# Designing a minibinder against universal stress protein E

The site on universal stress protein E from Enterobacteriaceae poses a mixed chemical problem. A strand offers backbone groups that need hydrogen-bond partners, while the helices around it mix hydrophobic side chains with charged ones. A binder has to cover the greasy surface without stranding polar groups away from water.

Target sequence: MAMYQNMLVVIDPNQDDQPALRRAVYLHQRIGGKIKAFLPIYDFSYEMTTLLSPDERTAMRQGVISQRTAWIHEQAKYYLNAGVPIEIKVVWHNRPFEAIIQEVISGGARFGAKNGAPT

Starting binder, 94 residues: NPNIVLIIFTLPLGKRSFAIELPLSRDDEDGAAEALSEASESVLEIYEEFIEEEGEELTEEEIEEDERRAENFIAFLRRFVAQFRRIFRRARNQ

All structures and outcomes here are computed predictions, untested by experiment.

Initially, the binder's first strand pairs with target N6, L8 and V10. Its second strand reaches target P19, A20 and R23, and its second helix lies along target F97, I100, I101 and I105. Each round edits the parent sequence, the best design so far, and is compared with it.

## The polar rim and the second helix

Round 1 makes K15Q and S17D, and the ranking stays about the same. Binder Q15 hydrogen-bonds to target Q15, where the lysine only grazed target P19. Binder D17 replaces serine's hydrogen bonds to target R23 with a salt bridge, while binder G14 loses its bond to target Q15. These polar exchanges may roughly cancel, and neither edit is kept.

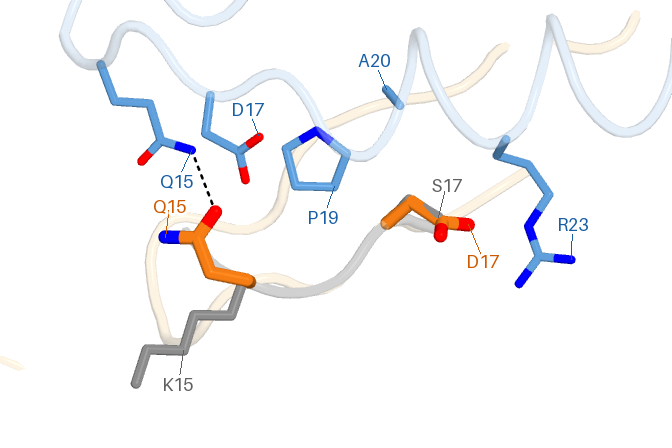
Binder edits S17D and K15Q, with old side chains in gray, new ones in orange, and target Q15, P19, A20 and R23 in blue. These views use one predicted model apiece and draw its polar contacts as dashes; the text follows the consensus of the predictions, so the two can differ.

Round 2 makes Q83L, and computed binding goes up. The glutamine, in the second helix, only brushes target F97, E98 and I101, whereas leucine rests against E98 and I101. A nonpolar side chain probably suits the isoleucine and the glutamate's carbon stem better than an amide does. Q83L enters the parent sequence.

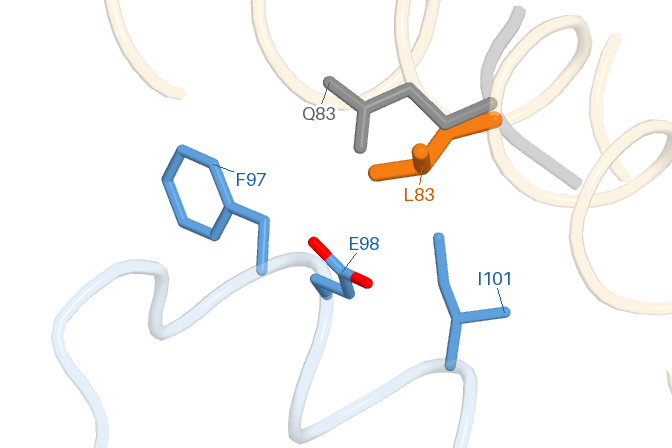
Binder Q83L beside target F97, E98 and I101.

## The paired strand and the hydrophobic face

Round 3 combines L6I with E41A, and the design ranks far better. Both residues at binder position 6 pair with the backbone of target N6 and L8 and touch target M7. Position 41, in the first helix, has no lasting target contact either way. Isoleucine favors strands and alanine favors helices, so the fold may benefit, but neither edit can be credited alone. Both are carried forward.

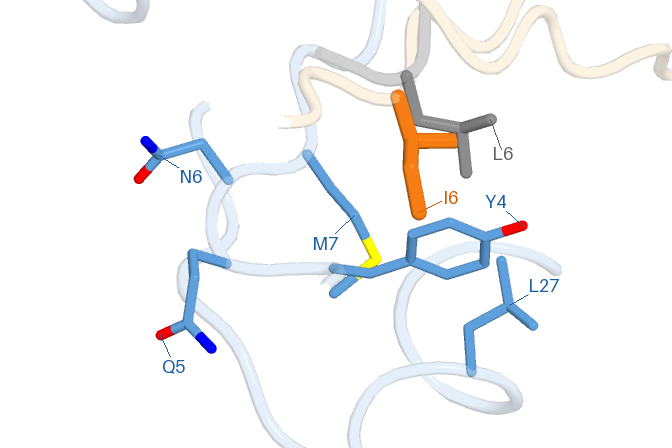
Binder L6I near target Y4, N6, M7 and L27.

Round 4 tries N3S and F88R, and computed binding drops sharply. Serine gives up the asparagine's hydrogen bond to the backbone of target G108. Arginine still touches target I105 but loses the phenylalanine's contact with target F111, and its charge may be unwelcome on this nonpolar patch. Both edits are discarded.

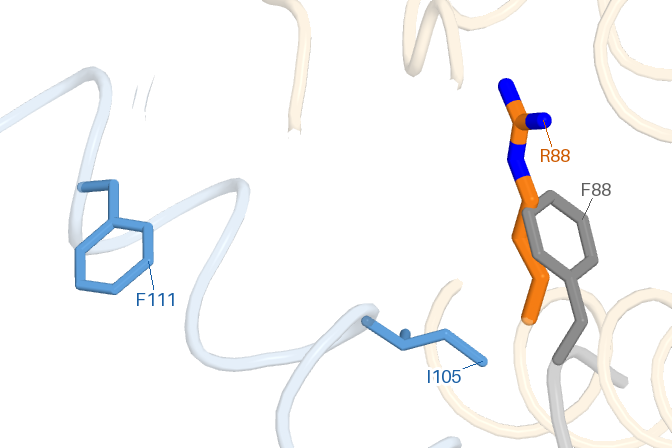
Binder F88R with target I105 and F111.

With I7L and F76Y, round 5 ranks far worse. Binder L7 keeps the contact with target V104 and adds target L8, while binder Y76 stays against target F97. The contacts do not explain the loss, though a weaker strand preference or a partly buried hydroxyl could. The parent sequence stands.

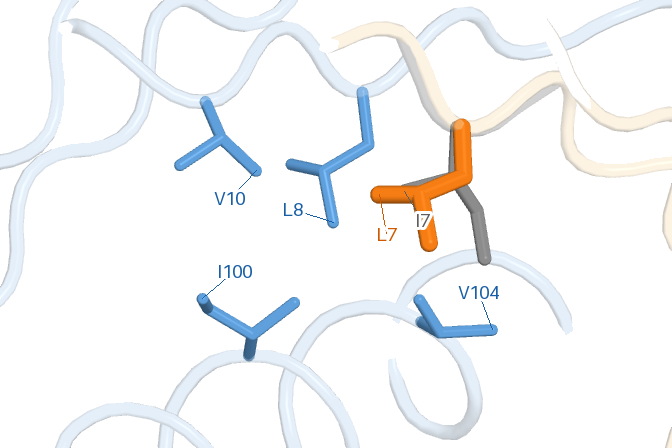
Binder I7L among target L8, V10, I100 and V104.

Round 6 introduces L24F and I87W, and computed binding falls steeply. Binder position 24 trades target V104 for I105, and position 87 loses target E98. Binder F88 also comes away from target I105, suggesting that the larger rings crowd their neighbors. Neither is kept.

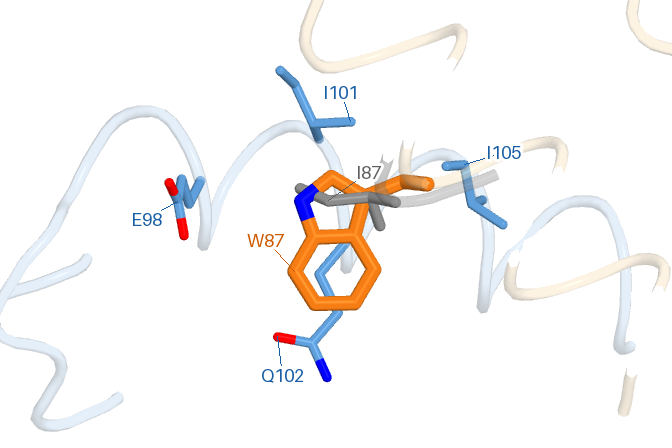
Binder I87W facing target E98, I101, Q102 and I105.

## The first strand and the flanking loops

Round 7 makes I8L alone and ranks far worse. Backbone pairing survives, but the side chain leaves target A24 and picks up target M7 and V9. Binder N3 also loses its hold on target G108. Moving the side chain's branch point may alter how the strand sits in this parent sequence, which stays unchanged.

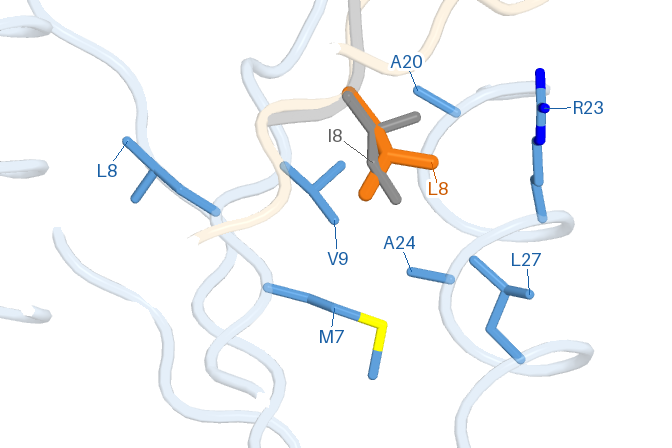
Binder I8L amid target M7, V9, A20, R23 and A24.

In round 8, I4T sends computed binding far down. Threonine settles against target Q5, which isoleucine only skims, but the link from binder N3 to target G108 disappears. The closer local contact may not repay a disturbance at the start of the strand, and the edit is dropped.

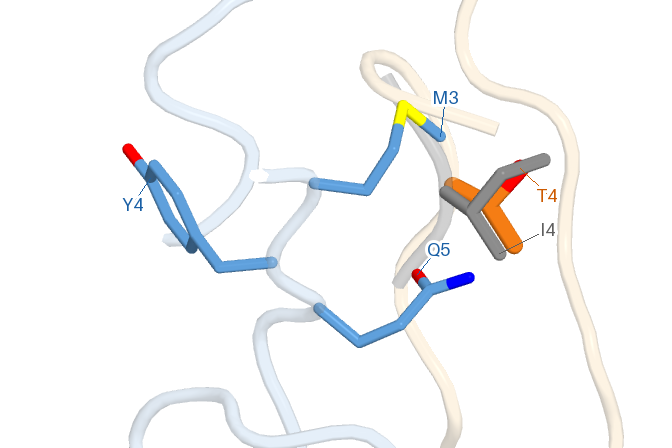
Binder I4T next to target M3, Y4 and Q5.

Round 9 pairs the loop edits G14T and R26F, and the result ranks far worse. Binder G14 had a backbone hydrogen bond to target Q15, and binder R26 lay against target F111. Neither replacement holds a steady contact, and neither is kept. Threonine may be unable to follow glycine's backbone path, but either loss could matter.

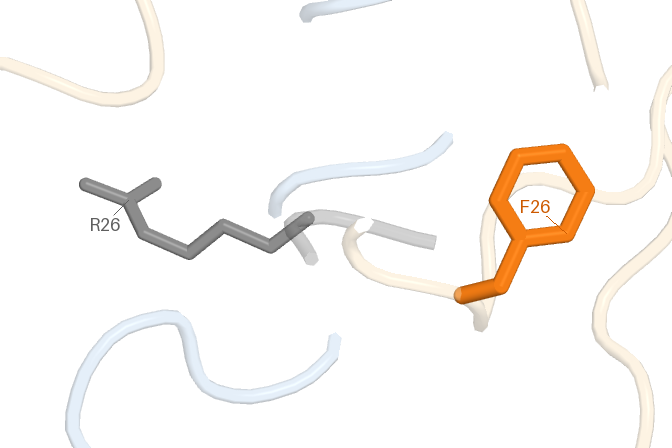
Binder R26F, with the old binder laid onto the new pose and no target residue near enough to draw.

Round 10 makes F9R and F84E, and computed binding plunges. Binder F9 had covered target V10, and binder F84 target I101 and I105. The edited binder cannot be placed reliably, so its contacts are unknown. The cost of burying charges on hydrophobic surface is a likely cause, and both phenylalanines stay.

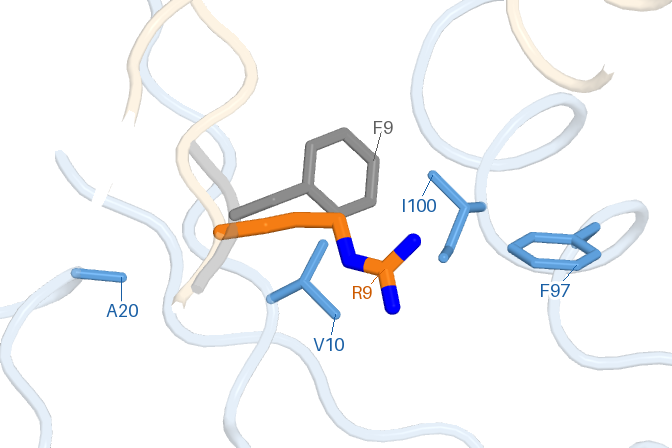
Binder F9R with target V10, A20, F97 and I100.

Round 11, with I8R and L24R, also ranks far worse and is discarded. In the parent sequence, binder I8 fits against target A20, R23 and A24, and binder L24 against target V104 and G108. No dependable arrangement emerges with the arginines. They plausibly bring too much length and charge, especially beside target R23.

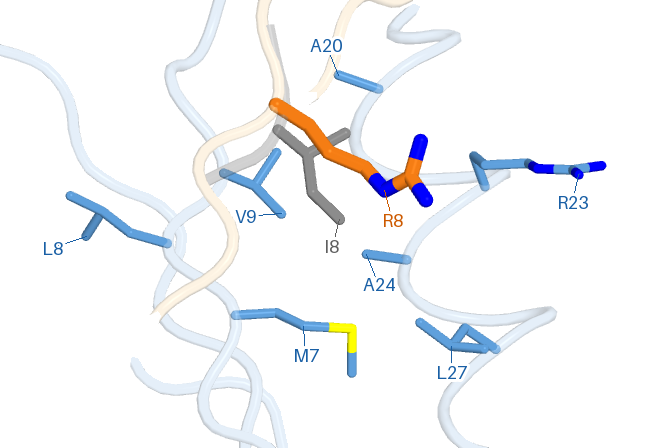
Binder I8R with target M7, V9, A20, R23 and A24.

Round 12 makes N1D, and computed binding goes down a long way. Neither residue has a stable target contact. Elsewhere, binder L24 leaves target G108, while binder S17 and F80 gain contact with target R23 and I100, respectively. These changes offer no clear explanation, and the parent sequence stands.

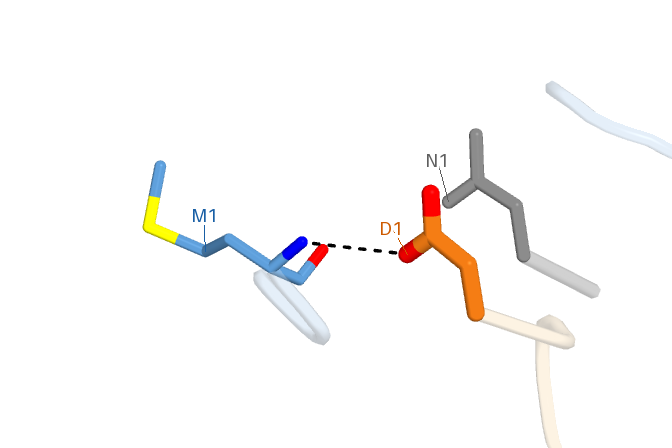
Binder N1D with target M1.

Round 13 tests F9V, which ranks far worse. Valine still reaches target V10, but the binder shifts, separating its N3 from target G108 and its V5 from target V104. Together with round 10, this suggests that position 9 needs bulk as well as hydrophobicity. The phenylalanine is retained.

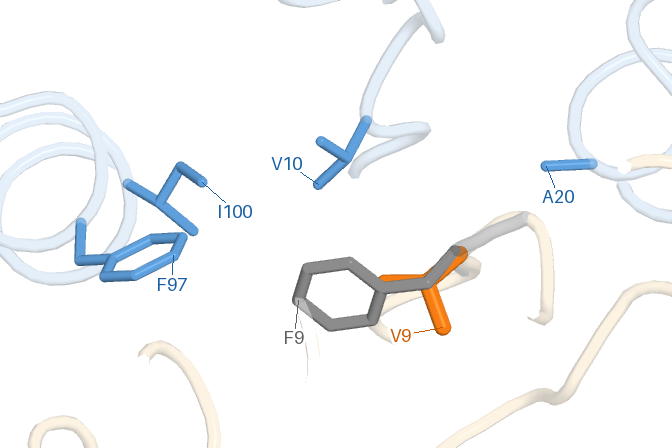
Binder F9V near target V10, A20, F97 and I100.

Round 14 brings I6L and E49R, and computed binding falls heavily. Leucine keeps the backbone pairing and the contact with target M7, and adds target Y4. Binder position 49 has no steady target contact before or after. The result agrees with round 3 in pointing to isoleucine at position 6, although a second edit clouds both comparisons. Neither edit is adopted.

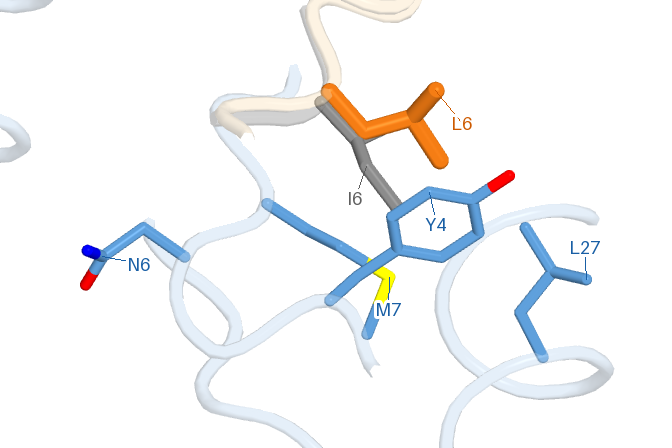
Binder I6L beside target Y4, N6, M7 and L27.

## The chain ends and the strand pair

With I4N and E21R, round 15 ranks far worse and is set aside. Asparagine, like isoleucine, only grazes target Q5 and N6. Arginine brushes target Q5, where the glutamate had no steady partner, and binder N3 loses target G108. Since I4T also fares badly, the isoleucine's hydrophobic bulk may support the binder's own structure.

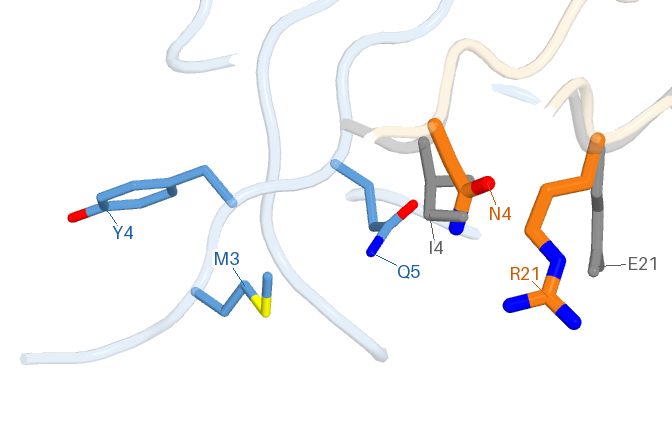
Binder I4N and E21R near target M3, Y4 and Q5.

Round 16 makes R92E, and computed binding drops steeply. The arginine's faint contact with target F111 vanishes, as do the hydrogen bonds from binder N3 to target G108 and binder S17 to target R23. Reversing the charge may act indirectly, since the local change seems too small to explain the loss. The arginine stays.

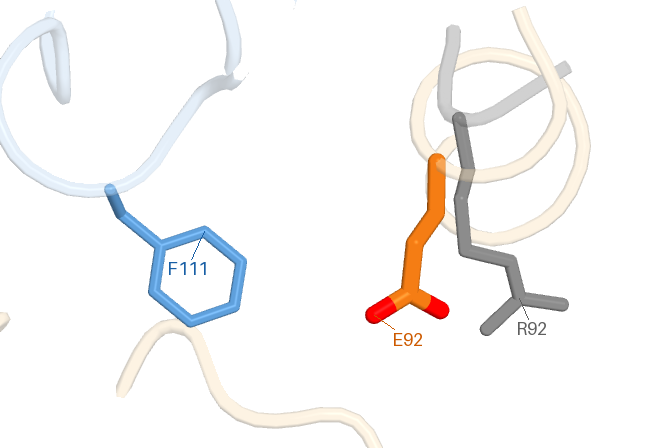
Binder R92E with target F111.

Round 17 combines N1D and I8L, and the design ranks better. Binder D1 now lightly touches target Q5, and binder L8 again exchanges target A24 for M7 and V9. This time the binder shifts, and its second strand makes new contacts: S17 hydrogen-bonds to target Q15, A19 meets target A20, and E21 forms a salt bridge with target R23. These may outweigh the lost links from binder N3 to target G108 and binder G14 to target Q15. Each edit alone ranks far worse, so the gain belongs to the pair, and both are kept.

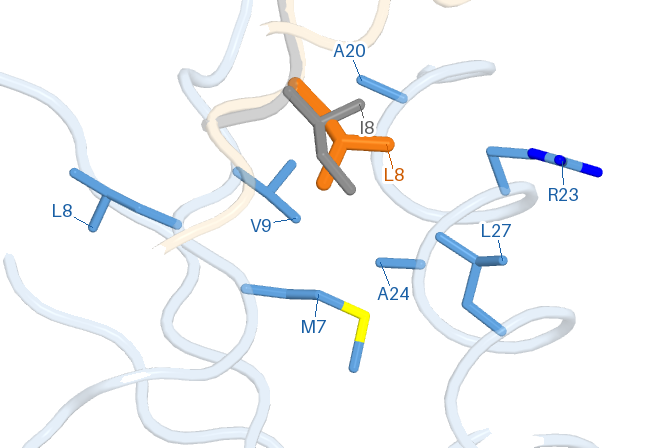
Binder I8L among target M7, V9, A20, R23 and A24.

## The whole interface

The best design carries N1D, L6I, I8L, E41A and Q83L. It ranks far better than the start, and its interface is predicted with confidence.

Final sequence: DPNIVIILFTLPLGKRSFAIELPLSRDDEDGAAEALSEASASVLEIYEEFIEEEGEELTEEEIEEDERRAENFIAFLRRFVALFRRIFRRARNQ

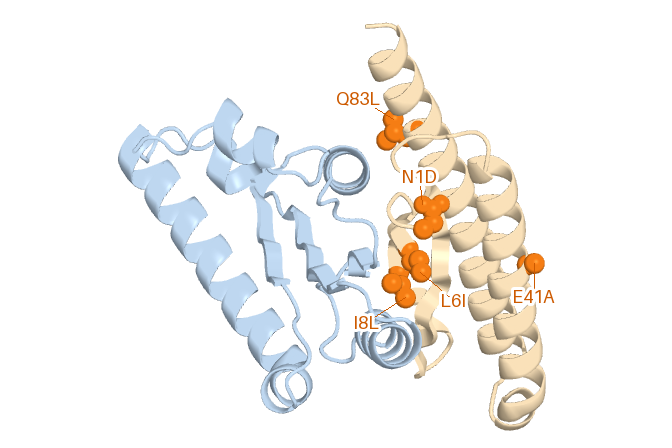
The final complex, with the target in pale blue, the binder in pale orange and the side chains that differ from the start as orange spheres.

The predictions favor a binder strand that pairs through positions 6 and 8 with target N6, L8 and V10 and carries nonpolar side chains. That means probably isoleucine at 6, a large ring at 9 over target V10, and isoleucine at 8, or leucine when accompanied by D1. They also favor a hydrophobic helix face, with binder F76, F80, L83, F84 and I87 covering target F97, I100, I101 and I105. Leucine at 83 has the most direct support. At the rim, the best design offers polar partners to target Q15 and R23 through binder S17 and E21.

The predictions disfavor a small side chain at binder position 9, polar ones at 4 and a negative charge at 92. Paired edits also warn, less specifically, against charges at 8, 9, 24, 84 and 88 and larger rings at 24 and 87. These preferences hold for the parent sequence tested and may change when the binder sits differently on the target.